# Side-chain swaps in a nanobody against the RelE toxin

The site on RelE, the toxin of the bacterial RelE/RelB toxin-antitoxin system, posed a problem of mixed chemistry. Its largely helical surface placed leucine and methionine beside arginine, glutamate and glutamine, so a binder had to cover nonpolar side chains while leaving polar ones with partners or access to water.

Target sequence: MSIMTLLPRFVEFVFLPSFERTAEGVLSESDIRELECTLLENPREGPVMRGTGGVRKARAAIEGRGKSGSARVIYLYVEARAKIYFLLCFPKNEQANLTPEQTRRIRMLVAQLEAEE

Starting nanobody (VHH): QVQLQESGGGLVQAGGSLRLSCTTSGFIYRYYQISWFRQAPGEEREFVGAIMWSSSVTDYADSVKGRFTISRDNAKNTFYLQMNSLKTEDTAVYYCARLVLGLLASPDDVWGQGTQVTVSS

Modelled complex:
């Protein structure tokens, strides 16, 4: 390998207002940094949520709560631009059915984020 | 705080056209969508269409596809709903809304006060 210094692989993390609001009081800054490290190693860690156009869910461990302390983080990985968008955060077991309007919002959001240059 | 005001409603004959405006009191850039909804008397509020901060990302209810177009003019902080080939069932109060992007409804969503559109046969 003549120049085996690949360009730095990095992912830019983008925190949407919806994530900031829902993560407040749920995840600490250190909890978020741990999740970032996990997603840097495998951006496709979380399974894709059906009907969302590619949005994924990941589990974030909450420091000091052991294995039962976690939150679900909803995110989108856009490989072409090396970006991970954090969309929402829920305490574990807080899963609501999406209304048609909520599903529409997320699909439009995904389409917009994927189209950005 | 952003405020929304609809205008351009009125009486129009079936088959006609009308353009609604939604003027915002502040710039809406990222992470919000502008949506149009409508509500006829005795009915639930119904989605009409939406536009993201990129004019190329839009969505419409099946009942209006091909007849209605949403656009924006950033210089005027204004969004438009162009309604063509109007039908009597399009009669309703039309609302614009700025919706916070995400999976859940937000208390930060902003609604206009509405403008009446009446389509006569």
């Amino acid at each position: 390998m003549s120049i085996m210094t690949l360009l730095p692989r990095f992912v830019e993390f983008v925190f949407l207002p919806s994530f900031e609001r829902t993560a407040e009081g749920v995840l600490s800054e250190s909890d978020i940094r741990e999740l970032e490290c996990t997603l840097l190693e495998n951006p496709r860690e979380g399974p894709v949520m059906r009907g969302t156009g590619g949005v994924r869910k990941a589990r974030a461990a909450i420091e000091g709560r052991g294995k039962s302390g976690s939150a679900r983080v909803i995110y989108l990985y856009v490989e072409a631009r090396a970006k991970i968008y954090f969309l929402l955060c829920f305490p574990k077991n807080e899963q609501a059915n999406l209304t048609p309007e909520q599903t529409r919002r997320i699909r439009m959001l995904v389409a917009q984020l994927e189209a950005e240059e | 705080q952003v405020q929304l005001q609809e205008s351009g409603g009125g009486l129009v004959q079936a088959g006609g056209s009308l353009r609604l405006s939604c003027t915002t009191s502040g710039f809406i850039y990222r992470y919000y969508q502008i949506s149009w909804f409508r509500q006829a008397p005795g009915e639930e509020r119904e989605f009409v269409g939406a536009i993201m901060w990129s004019s190329s990302v839009t969505d419409y209810a099946d009942s209006v596809k091909g007849r209605f177009t949403i656009s924006r003019d950033n210089a005027k902080n204004t969004f438009y709903l162009q309604m063509n080939s109007l039908k009597t069932e399009d009669t309703a109060v039309y609302y614009c809304a700025r919706l916070v992007l995400g999976l859940l409804a937000s208390p930060d969503d902003v609604w206009g006060q509405g403008t009446q559109v009446t389509v006569s046969s």

Residues were numbered sequentially along each chain, without an antibody numbering scheme, and belong to the nanobody unless marked as the target's. All structures and effects on binding came from computation, and none was measured experimentally. Each variant was compared with its parent, the best design at that point.

1. L104Q changed a CDR3 leucine whose backbone hydrogen-bonded to target R105. The swap was predicted to strengthen binding greatly, and the variant became the parent. Q104 itself made no lasting contact. Elsewhere, Y29 replaced Y31 against target P17, Y31 reached target L109 and Q112, and W53 left target Q112 and L113. The gain may have come from this rearrangement, since the contacts at position 104 did not explain it.

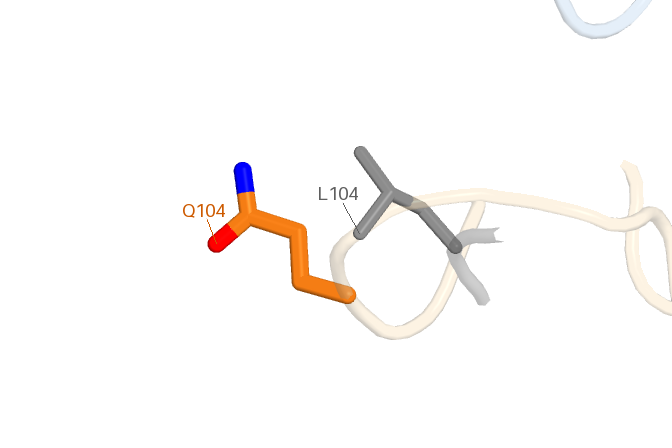
L104Q, with the old binder laid onto the new pose, the old side chain gray and the new one orange; target residues, otherwise blue, were too distant to be drawn. Here and below, any dashes link polar atoms that lie close in one sampled model; the text goes by what most predictions agree on, which may be fewer bonds.

2. D59Q replaced a CDR2 aspartate that formed a salt bridge with target R107 and lay against target M108. Binding was predicted to weaken, and the parent was kept. Q59 rested against target R104 and M108 but formed no salt bridge. A neutral amide probably served this arginine-rich stretch less well than a carboxylate.

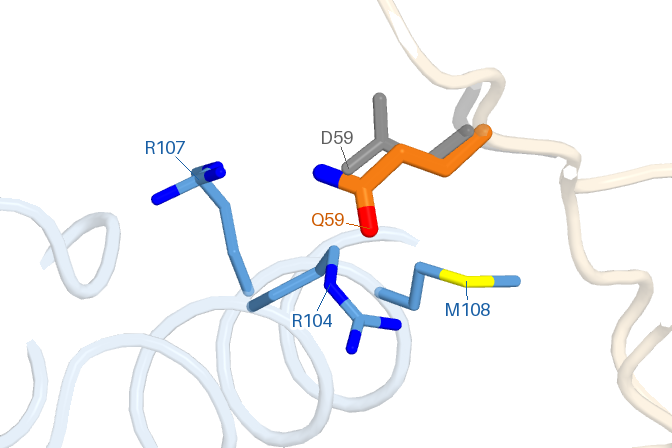
D59Q beside target R104, R107 and M108.

3. Q33D and M52Q were made together. In CDR1, Q33 had hydrogen-bonded to the backbone of target R105 and touched target R105 and M108; in CDR2, M52 had covered target M108, L109 and Q112. The pair was predicted to weaken binding greatly and was dropped. The complex could not be modelled reliably, leaving the new contacts unknown. Either a shorter, charged residue at 33 or a polar one at 52 could have disrupted packing around target M108.

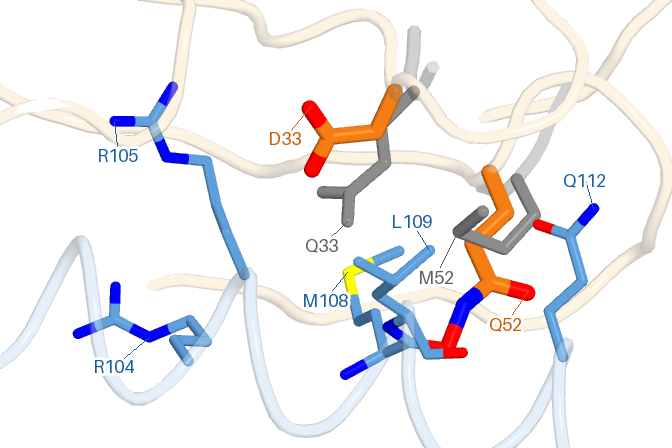
Q33D and M52Q with target R104, R105, M108, L109 and Q112.

4. Y31F was combined with V57I. Y31 of CDR1 had contacted target L16, L109, Q112, L113 and E116, hydrogen-bonding to the last, while V57 of CDR2 had touched target M108, A111 and Q112. Predicted binding was essentially unchanged, so the parent stayed. F31 kept the same neighbours without the hydrogen bond, I57 lost target M108, and S55 no longer rested on target Q112. The ring at 31 may have mattered more than its hydroxyl, although the swaps could have offset each other.

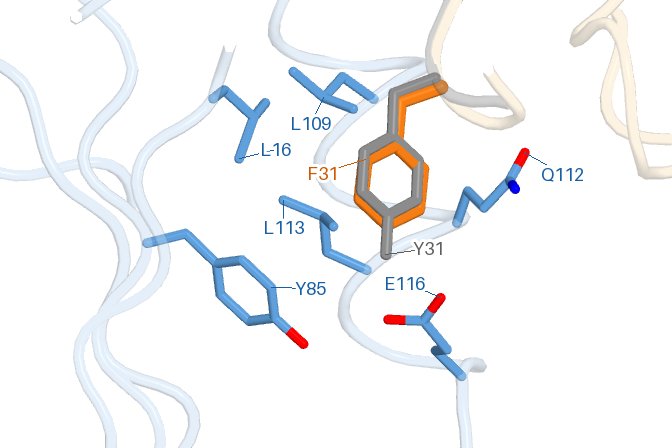
Y31F among target L16, Y85, L109, Q112, L113 and E116.

5. Q33E and L99I altered two neighbours of target R105: Q33 had hydrogen-bonded to its backbone, and L99 of CDR3 had leaned against it. This combination was predicted to weaken binding and was set aside. I99 retained its contact. E33 exchanged the hydrogen bond for a salt bridge with target R104 but lay near the like charge of target E101, and the aromatic contacts of Y29, Y31 and W53 shifted. Repulsion and loss of the amide donor were plausible costs, though L99I was not tested separately.

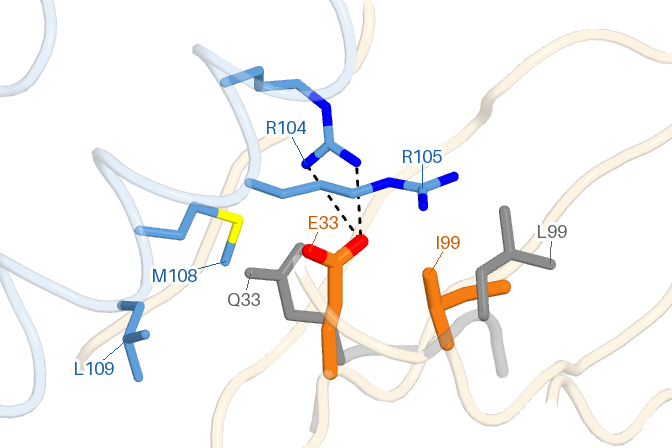
Q33E and L99I near target R104, R105, M108 and L109.

6. Y29W enlarged a CDR1 ring that sat against target P17. The prediction was for weaker binding, and tyrosine was retained. W29 touched both L16 and P17 of the target, while Y31 lost its contact with target L16. The larger indole may have gained its extra contact at its neighbour's expense.

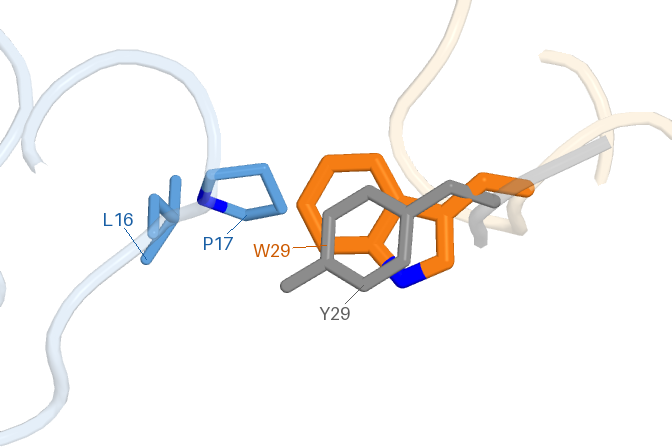
Y29W next to target L16 and P17.

7. Y29M and R30Y changed adjacent CDR1 residues, the first resting on target P17 and the second forming a salt bridge with target E116. Together they were predicted to weaken binding greatly, and neither was kept. M29 found no stable partner, and Y30 only grazed target E116. Y31 shifted onto target P17, giving up target L109 and Q112 and its hydrogen bond to target E116. The disturbance of Y31 probably contributed to the loss.

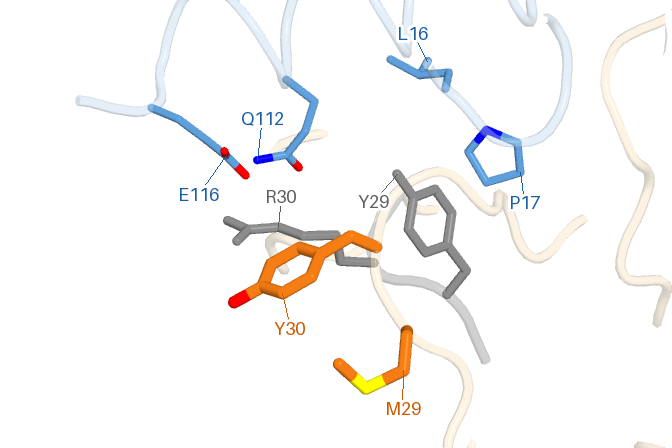
Y29M and R30Y with target L16, P17, Q112 and E116.

8. S54Q and S55T replaced two CDR2 serines that each hydrogen-bonded to target Q112. The swaps were predicted to weaken binding, leaving the parent in place. Q54 made only glancing contact with target Q112, and T55 touched it without a hydrogen bond. R30 gained a backbone hydrogen bond to the same glutamine, apparently too little to replace those of the serines.

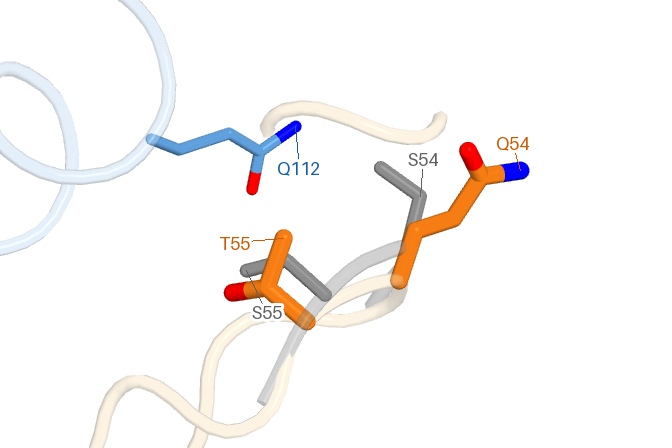
S54Q and S55T beside target Q112.

9. R30H was paired with L103M. R30 had formed the salt bridge with target E116, and L103 of CDR3 had lain against target F90. Binding was predicted to stay about the same, and the variant was not adopted. H30 merely brushed target Q112 and E116, while M103 kept target F90 and made a backbone hydrogen bond to target Q102. Methionine seemed an adequate nonpolar substitute, and the salt bridge was either minor or compensated.

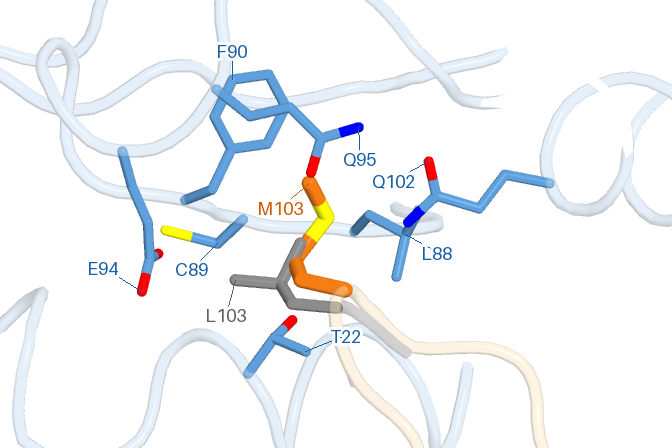
L103M amid target T22, L88, F90, Q95 and Q102.

10. S55T, made alone, added a methyl group to a serine that touched and hydrogen-bonded to target Q112. It was predicted to weaken binding and was discarded. As in variant 8, T55 kept the contact but lost the hydrogen bond, and R30 gained a backbone bond to target Q112. Branching probably kept the hydroxyl from orienting suitably, a cost that did not require S54Q.

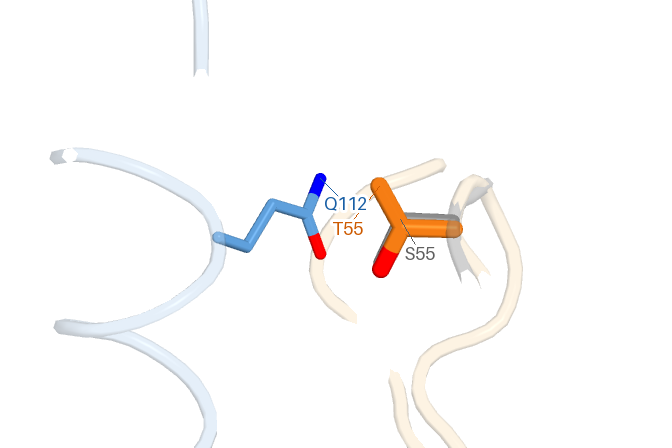
S55T next to target Q112.

11. W53Y and D59E both lay in CDR2. W53 had no persistent contact in the parent, whereas D59 paired with target R107 and touched target M108. These swaps were predicted to strengthen binding, and the variant became the parent. Y53 also lacked a persistent contact, and E59 kept both of the aspartate's interactions. The longer acid may have met the arginine more comfortably, but the unchanged contacts did not reveal which swap helped.

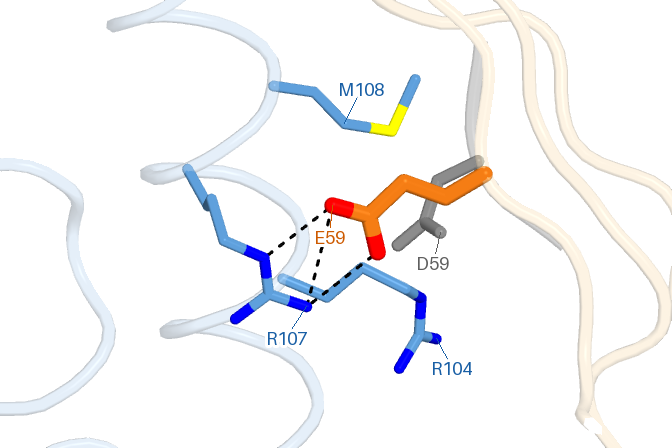
D59E with target R104, R107 and M108.

12. Y32D was combined with Q104L, a return to the starting leucine. Y32 of CDR1 had only skimmed target P17 and R21, and Q104 had no regular partner. Stronger binding was predicted, and both swaps were carried forward. D32 made no sustained contact, while L104 now lay against target Q95. That packing, or added negative charge facing a basic target, may have helped. Taken with variant 1, the result suggested either that D32 outweighed a cost of leucine or that the preference at 104 depended on the surrounding sequence.

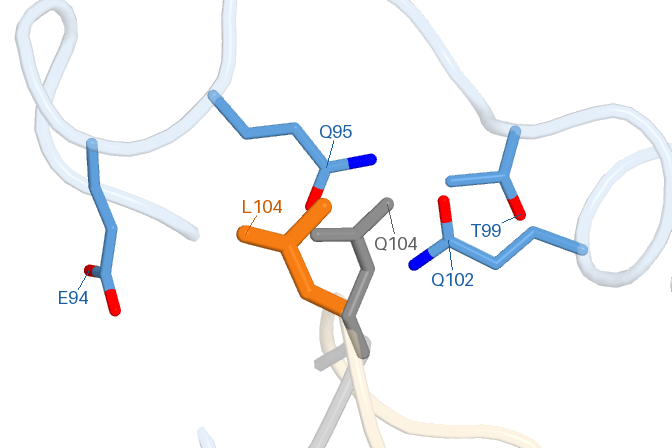
Q104L near target E94, Q95, T99 and Q102.

13. V57M and L99F enlarged two nonpolar residues, V57 against target M108, A111 and Q112, and L99 against target R105. Binding was predicted to weaken sharply, and the parent was retained. M57 lost target M108, while F99 stayed on target R105. E59 and L101 gained contacts with target R104 and L109, respectively, but L101 lost its backbone hydrogen bond to target R21, L103 left target T22, and S55 no longer rested on target Q112. The extra bulk at one or both positions probably displaced neighbouring residues.

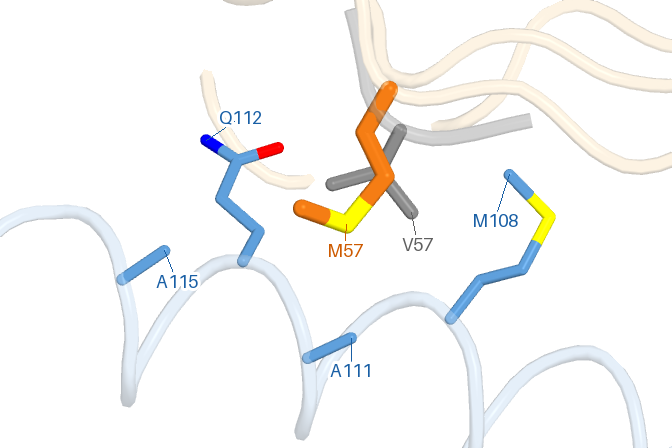
V57M beside target M108, A111, Q112 and A115.

14. L101Q replaced a CDR3 leucine that contacted target S18, L88 and I106 and made a backbone hydrogen bond to target R21. The swap was predicted to weaken binding and was not kept. Q101 touched and hydrogen-bonded to target S18 but lost the other partners. L103 moved from target F90 to target S18 and L88, and G102 lost its backbone bond to target Q102. The new polar bond apparently could not repay the lost hydrophobic packing.

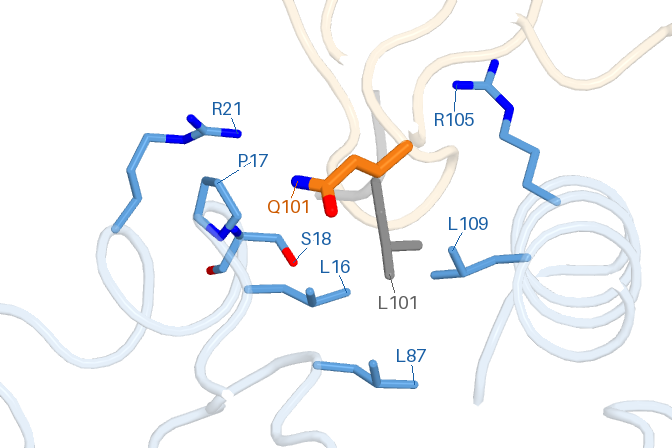
L101Q among target L16, P17, S18, R21, L87, R105 and L109.

15. A50Y introduced an aromatic ring at a CDR2 alanine that touched target M108. A large weakening of binding was predicted, so alanine remained. No dependable arrangement of the complex emerged from which to read contacts. Because a methyl group already reached the target, there was probably too little room for tyrosine.

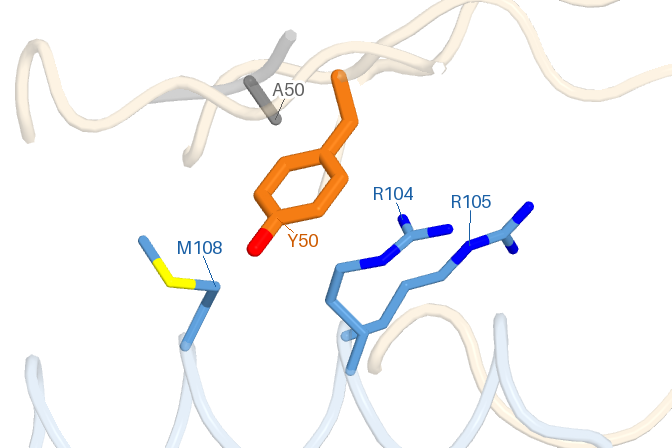
A50Y with target R104, R105 and M108.

16. R30Y and L104N replaced the arginine paired with target E116 and the leucine lying on target Q95. Predicted binding hardly changed, and the parent stayed. Y30 hydrogen-bonded to target E116, N104 had no consistent partner, and L101 gained contact with target R105. S54 lost its hydrogen bond to target Q112, and D108 and D109 lost their salt bridges to target R21 and R105. The contacts did not explain why these losses were tolerated. The tolerance of R30Y here pointed toward Y29M as the greater liability in variant 7, although the parents differed.

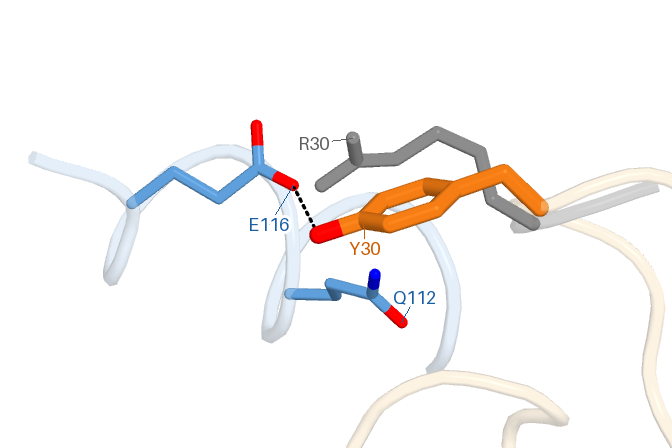
R30Y near target Q112 and E116.

17. R30N, made alone, put a short neutral amide in place of the arginine paired with target E116. It was predicted to leave binding about the same, and the parent was kept. N30 had only marginal contact with target Q112 and no salt bridge. This suggested that the ion pair contributed little, in agreement with variants 9 and 16.

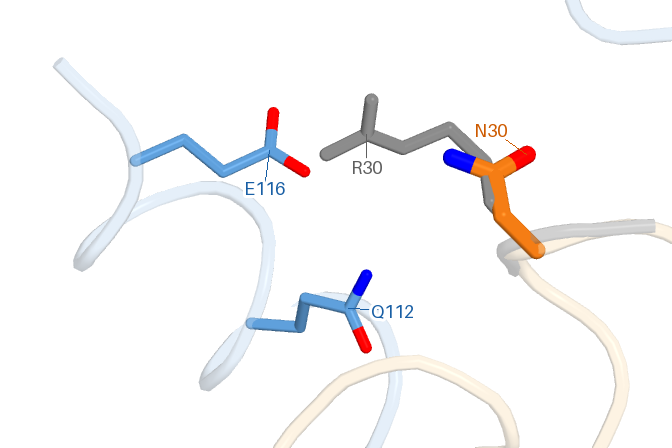
R30N beside target Q112 and E116.

Variant 12 was the best design overall. It differed from the start by Y32D, W53Y and D59E, position 104 having returned to leucine. Its interface was modelled with confidence, and it was predicted to bind far more strongly than the starting nanobody.

Final sequence: QVQLQESGGGLVQAGGSLRLSCTTSGFIYRYDQISWFRQAPGEEREFVGAIMYSSSVTEYADSVKGRFTISRDNAKNTFYLQMNSLKTEDTAVYYCARLVLGLLASPDDVWGQGTQVTVSS

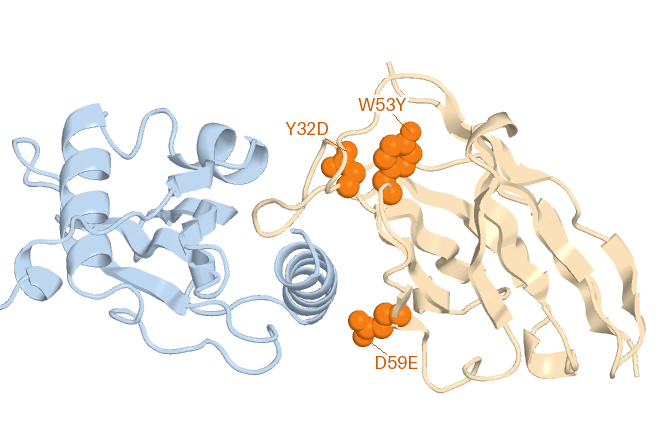
The whole final complex, with the target pale blue, the nanobody pale orange and the side chains that differ from the start as orange spheres.

Overall, the predictions favored closely fitted nonpolar contacts along the target helix bearing M108 and L109, supplied by a small A50, by M52 and V57, and by an aromatic ring at 31. They also favored Y29 against target P17, L101 against target L88 and I106, and leucine or methionine at 103 against target F90. The preferred polar partners were an acid at 59 for target R107, serine at 55 and possibly 54 for target Q112, and glutamine at 33 for the backbone of target R105. The preferences at 31, 33, 52, 54, 57, 99 and 103 rested on paired swaps and were less certain. Position 30 was permissive, and 104 showed no consistent preference. The changes to avoid, by these predictions, were a large side chain at 50, tryptophan at 29, combined bulk at 57 and 99, branching at 55, loss of charge at 59, a polar residue at 101 and, more tentatively, methionine at 29, an acid at 33 or a polar residue at 52.